# Shaping a nanobody against Cellvibrio FlgN

A cysteine sits among leucines on a helical surface, with glutamines all around it. This is our site on the target, the flagellar protein FlgN from Cellvibrio. None of these binders has been made or tested; structures and outcomes alike are computed.

Here is the target: MTGSGHISRAQQLVQVAARDIEQDCTDYQCLQGLMQSLYEQLLLRNCEQIELLNQQILVLIDFISTRATRRRKILAAFAIPAAAGNQGIINLLCTLPDSAQLLARWSQLEGFVSETKALNERNGKLLAMHNEIIQQILGGQQAEQVYSPQYY

And here is our starting nanobody: QVQLVESGGGVVQPGRSLRLSCAASGSVSSILIMGWYRQAPGKQRELVASIIIYYGFPNYADSVKGRFTISRDNSKNTMYLQMNSLKPEDTAVYYCYALRKYSPYTSNPKGNQYWGQGTQVTVSS

Predicted starting complex, target first:
């Protein structure tokens, strides 16, 4: 039975985008915590714990990537070109009655993403330093392939 | 703030089972991840099992897969670790862990991690 809350397809797509932004904010906060834990295990060189944390990190990245793909499709449905980048979602949110709240939440997400990127880069630099030391001691070059700092 | 209280530790023979509980209180609606760490004498604290609250997906260290199960009681803010087929190498202090949403004025994610005081598990004949 349909009720008084029946909404258009355009409104349904925007509601999905808003829920996705909220879930991304949560997932990036989880990811930050996991990346800090990963940093601690990298300092300890505990390979089993590093691998365990990476498994959980990859699960979150997969969900985030799925929502990013969905966001691009939603923007395309509103004729917003991929070349618009982050400005594309801002332009979409600006057209909505609750735009101030939605834009504030998007701005929070941008902050979380930037912080997560910095944590990932720190972890990657630490891994590279360890590989250089390993290469100096062992003379092997394959050690650089053991861990990827490119999880985003 | 979040407070975590563990219970259920004890001394058991190899092959037996124990069930650990972790009761969470305070700002529990903000908890994103819960889990169990353990620390044996002279060893580093290690993650045993964790669960991302929203997705309900558990993650386990290889050494405990198939023997340990992490779970939550719906609406009770209590996490459990069912430990079956216990081995002497499982002897450790077990700590409950939680990650909560951080304050909007902090950039340090470590500040949102909470730990219980630990419960001793001893597996010996």

Numbering runs sequentially along each chain and follows no antibody scheme. All three binding loops, CDR1 to CDR3, meet the target, as does part of the framework. Each trial changes the best binder so far, which we call the template. Try guessing the outcomes as we go.

## Trial 1: p.Ile52Val + p.Tyr55Asn

In CDR2, Ile52 rests against target Gln56 and Leu60. Binder Tyr55 hydrogen-bonds to target Asp27 and Arg67 and lies against Asp27, Leu60 and Phe63. Owing to these changes, the modelled complex weakens sharply. No reliable pose emerges, perhaps because both smaller side chains give up hydrophobic contact.

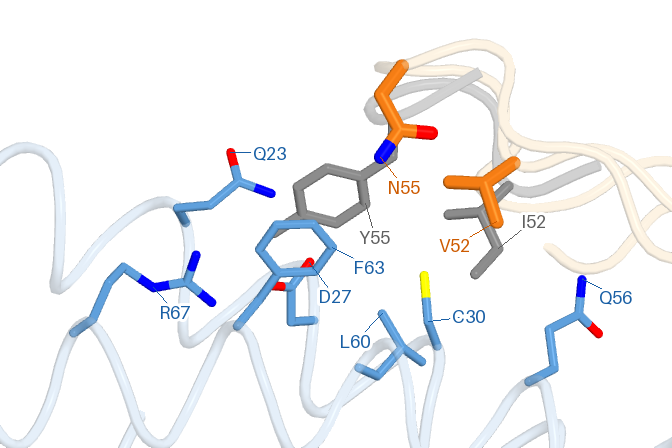
Here p.Ile52Val + p.Tyr55Asn overlays the template's pose, with old side chains gray, new ones orange, and target residues, including Asp27 and Leu60, blue. Here and below, any dashes link polar atoms that lie close in one sampled model; a bond that most other predictions lack is treated as absent in the text.

## Trial 2: p.Ile52Ser + p.Tyr55Leu

The same binder pair, both touching target Leu60, now becomes serine and leucine. Judged against the template, predicted binding is far poorer. The binder's placement is uncertain; serine offers little to pack with, and leucine lacks a hydroxyl, so either could be responsible.

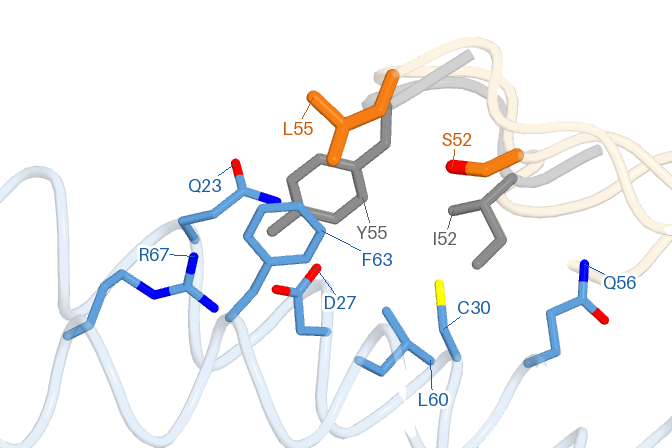
We see p.Ile52Ser + p.Tyr55Leu on the template's pose, near target Gln56 and Leu60.

## Trial 3: p.Tyr55Ile

Now only binder Tyr55 changes, the partner of target Asp27 and Arg67. With isoleucine here, the binder is expected to hold much less strongly. It finds no convincing pose, suggesting that hydrophobicity alone cannot replace the ring and its hydroxyl.

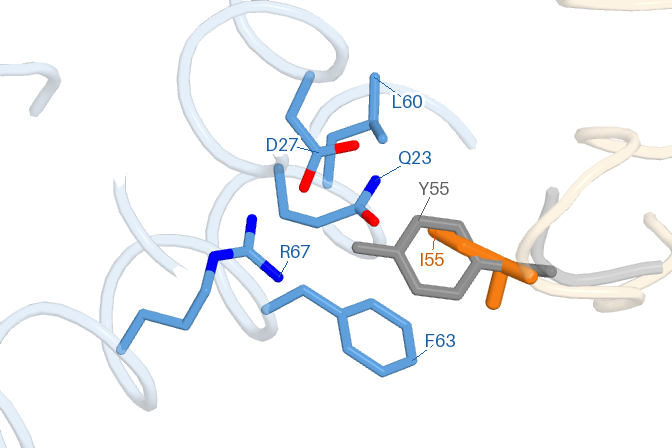
Target Asp27, Phe63 and Arg67 surround p.Tyr55Ile.

## Trial 4: p.Phe57Tyr + p.Gly111Val

In CDR2, Phe57 leans on target Phe63; in CDR3, Gly111 has no lasting target contact. Predicted affinity goes up, and this becomes the template. Binder Tyr57 lies against target Val59, while binder Val111 still has no steady partner. The ring may sit better, or valine may stiffen its loop; we cannot separate the two.

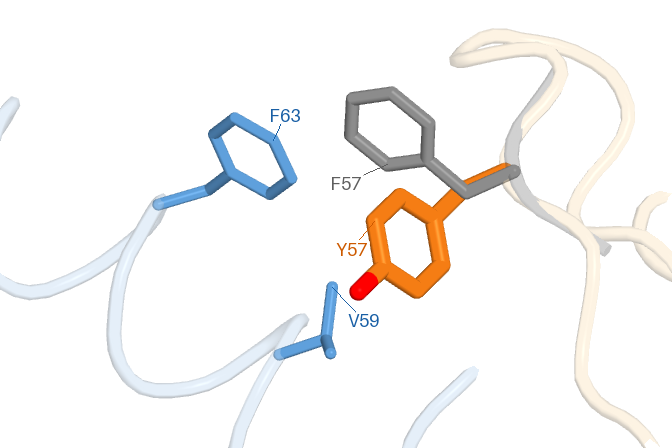
Here is p.Phe57Tyr beside target Val59 and Phe63.

## Trial 5: p.Ser50Gly + p.Tyr57Phe

In CDR2, Ser50 hydrogen-bonds to target Gln56, and Tyr57 touches target Val59. With both changes, the modelled complex weakens greatly. Binder Gly50 only grazes target Gln56, while binder Phe57 meets target Val59 and Phe63. Binder Tyr54 shifts from target Gln23 to Thr26 and Asp27, and binder Asn59 bonds to target Gln56. Since the starting design tolerates phenylalanine, losing the serine is the likelier cause.

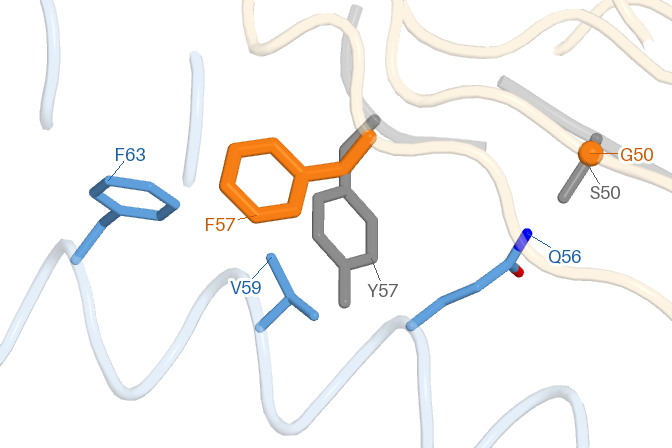
Target Gln56, Val59 and Phe63 accompany p.Ser50Gly + p.Tyr57Phe.

## Trial 6: p.Leu32Gln

In CDR1, Leu32 covers target Gln29 and our cysteine, Cys30. Compared with the template, glutamine gives much weaker predicted binding. No dependable pose remains, probably because a polar amide makes a poor cover for the rather nonpolar cysteine.

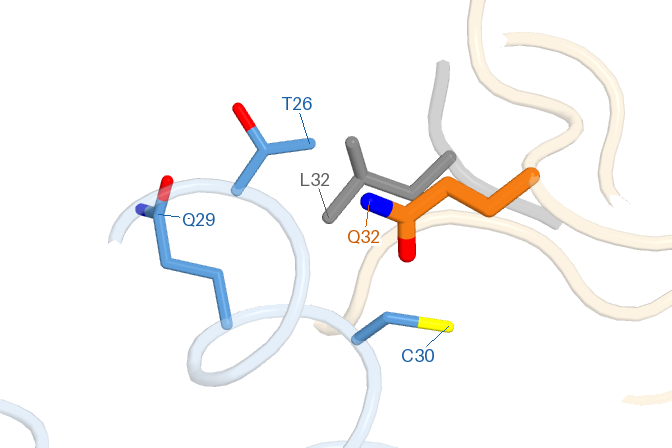
We see p.Leu32Gln beside target Gln29 and Cys30.

## Trial 7: p.Ile33Val + p.Ile52Lys + p.Tyr57Met + p.Tyr97Phe

In CDR1, Ile33 touches target Cys30 and Leu34. In CDR2, Ile52 meets target Gln56 and Leu60, and Tyr57 meets target Val59; CDR3's Tyr97 brushes target Ser37. Changed this way, the binder is predicted to hold far less tightly. Its pose is unresolved. Lysine's charge beside a leucine is one suspect among several.

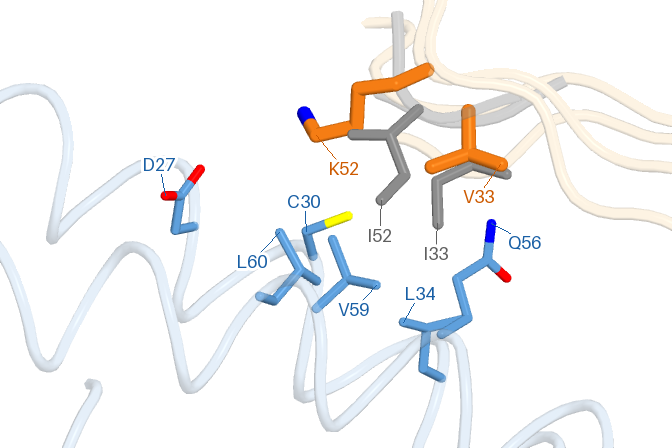
Here p.Ile33Val + p.Ile52Lys overlays the template's pose, near target Cys30, Leu34 and Leu60.

## Trial 8: p.Lys101Arg

In CDR3, Lys101 just reaches target Thr26 and Gln29. With arginine, computed affinity goes down. Yet the new side chain hydrogen-bonds to target Thr26 and rests against Gln29, so the contacts do not explain the loss.

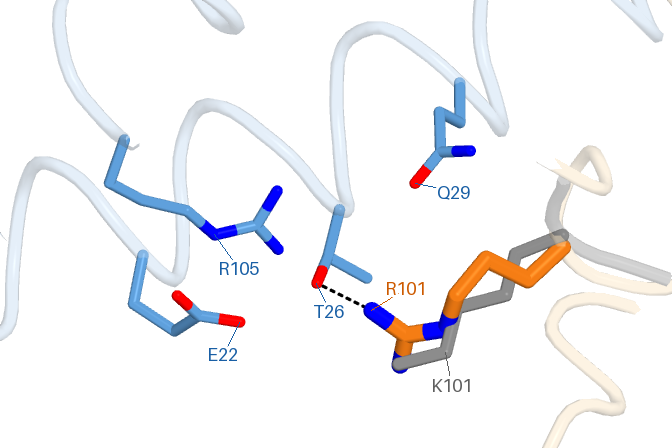
Target Thr26, Gln29 and Arg105 surround p.Lys101Arg.

## Trial 9: p.Ile51His + p.Tyr55Glu

In CDR2, Ile51 grazes target Gln56, while Tyr55 bridges target Asp27 and Arg67. Owing to this pair, the predicted complex becomes much weaker. There is no trustworthy pose. Glutamate removes the ring and may repel target Asp27, though histidine could contribute too.

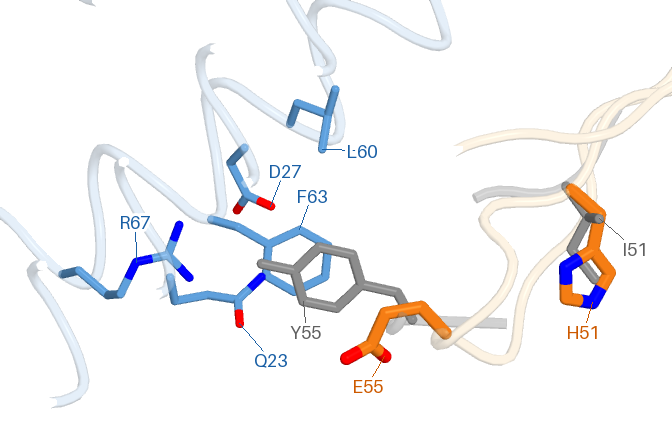
We see p.Ile51His + p.Tyr55Glu on the template's pose, near target Asp27 and Arg67.

## Trial 10: p.Gln113His

In CDR3, Gln113 skims target Gly33, Gln36, Ser37 and Glu40. Judged against the template, histidine greatly improves predicted binding, and we carry it forward. It settles against target Gly33 and hydrogen-bonds to Gln36, while binder Val111 now meets target Gln29 and Gln32. A flat ring plausibly suits the space glycine leaves on the helix, helping to seat the loop.

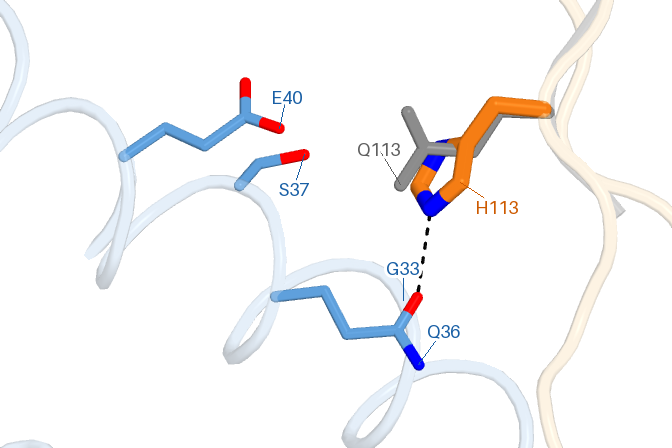
Here is p.Gln113His beside target Gly33 and Gln36.

## Trial 11: p.Tyr55Trp

Binder Tyr55 combines bonds to target Asp27 and Arg67 with packing against Leu60 and Phe63. If it becomes tryptophan, the binder is expected to hold far more weakly. No clear pose appears. An aromatic ring seems insufficient, as this one is bulkier and lacks the hydroxyl.

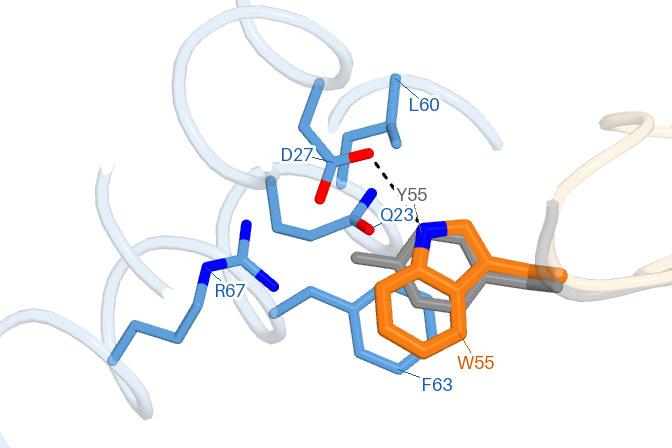
Target Asp27, Leu60, Phe63 and Arg67 surround p.Tyr55Trp.

## Trial 12: p.Tyr54Gln + p.Tyr55Ile + p.Tyr57Met + p.Pro109Lys

These CDR2 tyrosines touch, in order, target Gln23, the patch around Asp27, and Val59; CDR3's Pro109 brushes target Gln32. With these changes, the modelled complex weakens severely. It has no settled pose, and p.Tyr55Ile, already damaging alone, may be explanation enough.

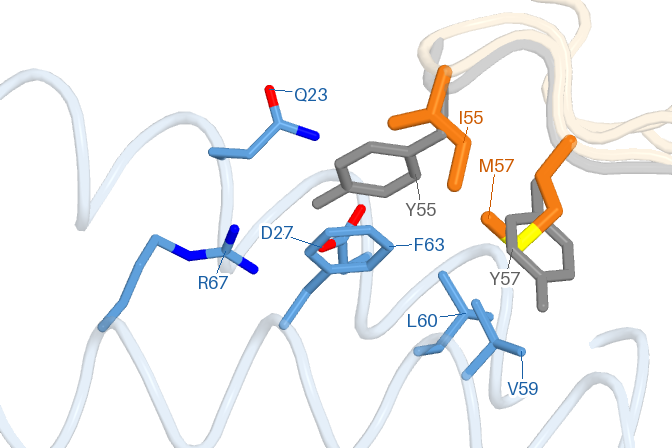
Here p.Tyr55Ile + p.Tyr57Met overlays the template's pose, near target Asp27, Val59 and Phe63.

## Trial 13: p.Tyr54Ser + p.Lys101Arg + p.Thr106Ser + p.Pro109Thr

Binder Tyr54 rests on target Gln23. In CDR3, Lys101 and Pro109 graze target Gln29 and Gln32 respectively, and Thr106 has no steady partner. Against the template, predicted binding improves, so the whole set carries forward.

Binder Ser54 hydrogen-bonds to target Gln23, and binder Ser106 brushes target Gln108. Binder Arg101 packs and bonds with target Thr26 and Gln29, despite the like charge of target Arg105 nearby. Binder Thr109 makes a backbone hydrogen bond to target Gln29 and touches Phe112. The arginine is unfavorable alone, so its companions may accommodate or outweigh it.

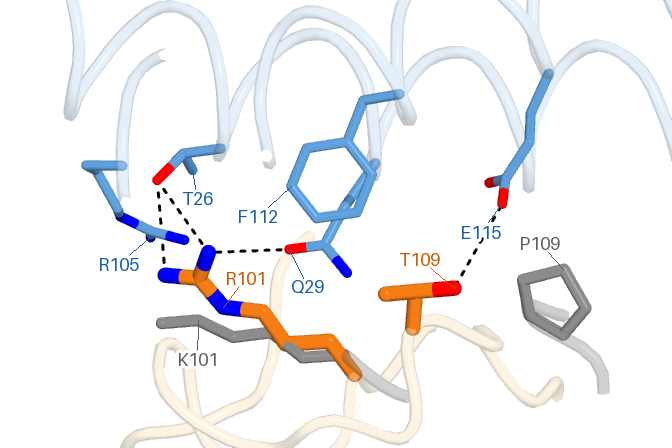
Target Thr26, Gln29, Arg105 and Phe112 accompany p.Lys101Arg + p.Pro109Thr.

## Trial 14: p.Ser50Arg + p.Pro104Met

Binder Ser50 hydrogen-bonds to target Gln56, and CDR3's Pro104 has a backbone bond to target Arg105. Predicted affinity falls. Binder Met104 keeps that bond, and binder Arg50 bonds to target Gln56 while reaching Leu34 and Leu53. However, binder Glu46 and Leu99 lose their packing against target Gln49 and Cys30 respectively, so arginine's bulk may displace other parts of the interface.

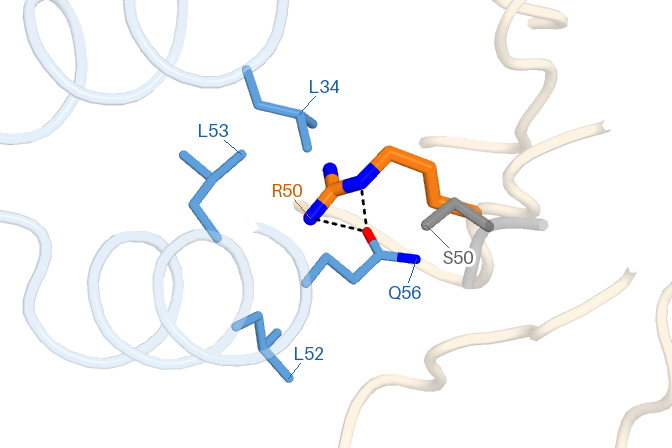
We see p.Ser50Arg among target Leu34, Leu53 and Gln56.

## Trial 15: p.Ile33Ser + p.Arg101Gln

Binder Ile33 covers target Cys30 and Leu34, while binder Arg101 bonds to target Thr26 and Gln29. Owing to these changes, the computed complex weakens. The serine scarcely reaches target Cys30, the glutamine only rests on Gln29, and binder Thr109 loses its backbone bond. Lost packing and lost hydrogen bonds could both matter.

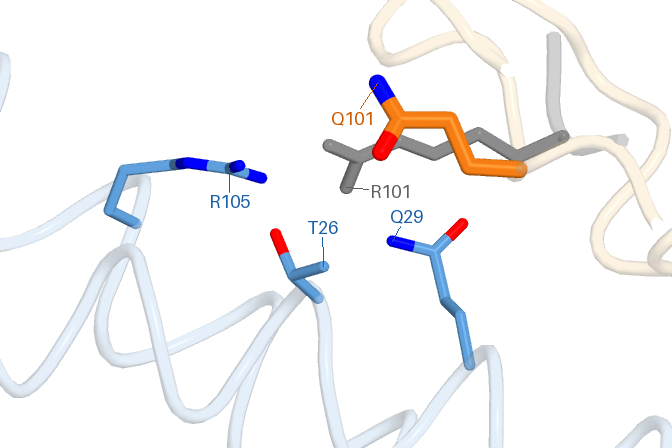
Here is p.Arg101Gln beside target Thr26 and Gln29.

## Trial 16: p.Leu32Asp

We return to binder Leu32, lying over target Gln29 and Cys30. Relative to the template, aspartate gives greatly diminished predicted binding. As with glutamine, no reliable pose emerges, which suggests this spot needs nonpolar cover.

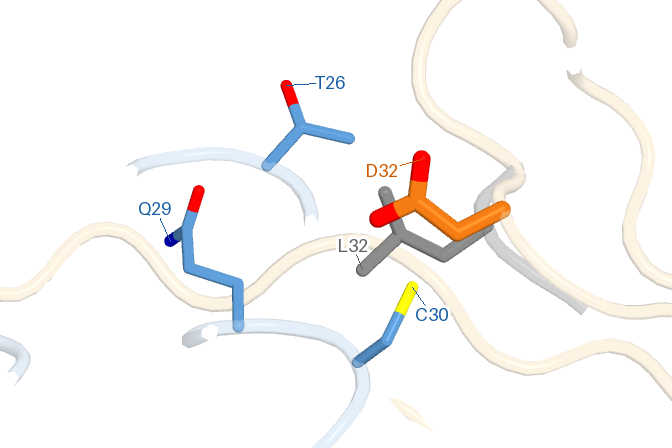
We see p.Leu32Asp on the template's pose, near target Gln29 and Cys30.

## Trial 17: p.Tyr55Ser + p.Gly56Asp + p.Tyr57Phe + p.Thr109Pro

Binder Tyr55 bridges target Asp27 and Arg67, binder Gly56 has no regular partner, and binder Tyr57 touches target Val59. Binder Thr109 engages target Gln29 and Phe112. So changed, the binder is expected to hold much less strongly. Its placement is uncertain; losing Tyr55 is a likely cause, though not isolated here.

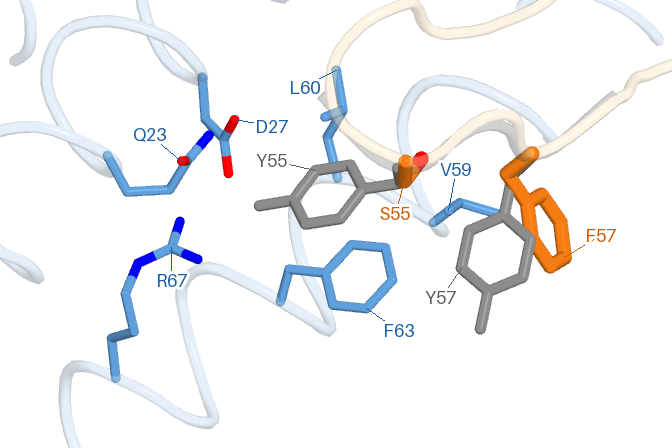
Here p.Tyr55Ser + p.Tyr57Phe overlays the template's pose, near target Asp27, Val59 and Arg67.

## Trial 18: p.Asn59Asp + p.Pro104Gly

In CDR2, Asn59 hydrogen-bonds to the backbone of target Leu52 and lies against Leu52 and Gln56. Binder Pro104 has its backbone bond to target Arg105. Computed affinity drops. Both bonds vanish, although aspartate keeps the packing, and binder Leu32, Ile52 and Arg101 lose some of theirs. Aspartate cannot donate asparagine's hydrogen bond, and glycine may loosen the loop; either could matter.

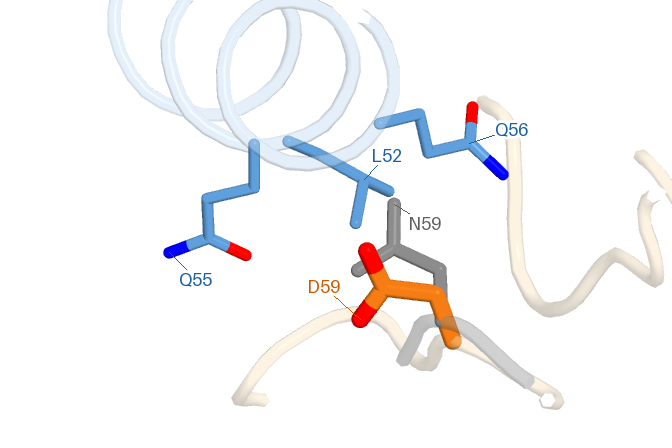
Target Leu52, Gln55 and Gln56 surround p.Asn59Asp.

## What this target wants

The best design comes from trial 13 and carries p.Tyr54Ser + p.Phe57Tyr + p.Lys101Arg + p.Thr106Ser + p.Pro109Thr + p.Gly111Val + p.Gln113His. Its interface is confidently modelled, and its predicted binding is far better than at the start.

Here is its sequence: QVQLVESGGGVVQPGRSLRLSCAASGSVSSILIMGWYRQAPGKQRELVASIIISYGYPNYADSVKGRFTISRDNSKNTMYLQMNSLKPEDTAVYYCYALRRYSPYSSNTKVNHYWGQGTQVTVSS

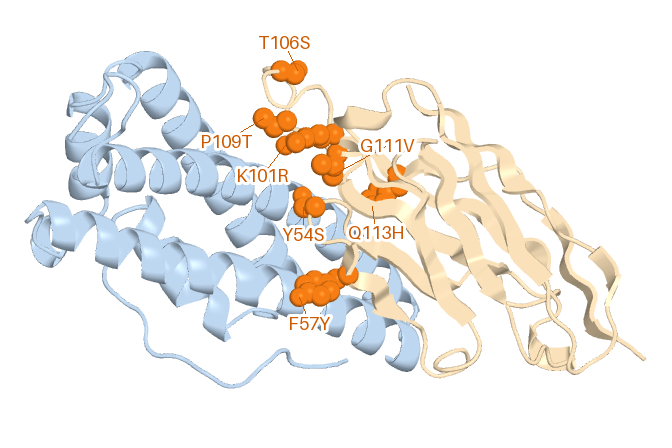
The whole complex shows the target in pale blue and the binder in pale orange, with side chains that differ from the start as orange spheres.

The predictions favor nonpolar binder residues, Leu32 and probably Ile33, over target Cys30. They favor tyrosine at binder position 55, with its ring against target Leu60 and Phe63 and hydrogen bonds to Asp27 and Arg67. Binder His113, against target Gly33 and Gln36, gives the clearest individual gain.

Less certainly, because these change only in groups, they favor a binder with small, polar Ser50, hydrophobic Ile52, aromatic Tyr57 and hydrogen-donating Asn59, plus a CDR3 that engages target Gln29.

They argue against replacing binder Tyr55, making position 32 polar, and probably putting glycine or arginine at position 50. They also discourage choosing a side chain just for its extra contacts, since predicted binding can fall even as those appear.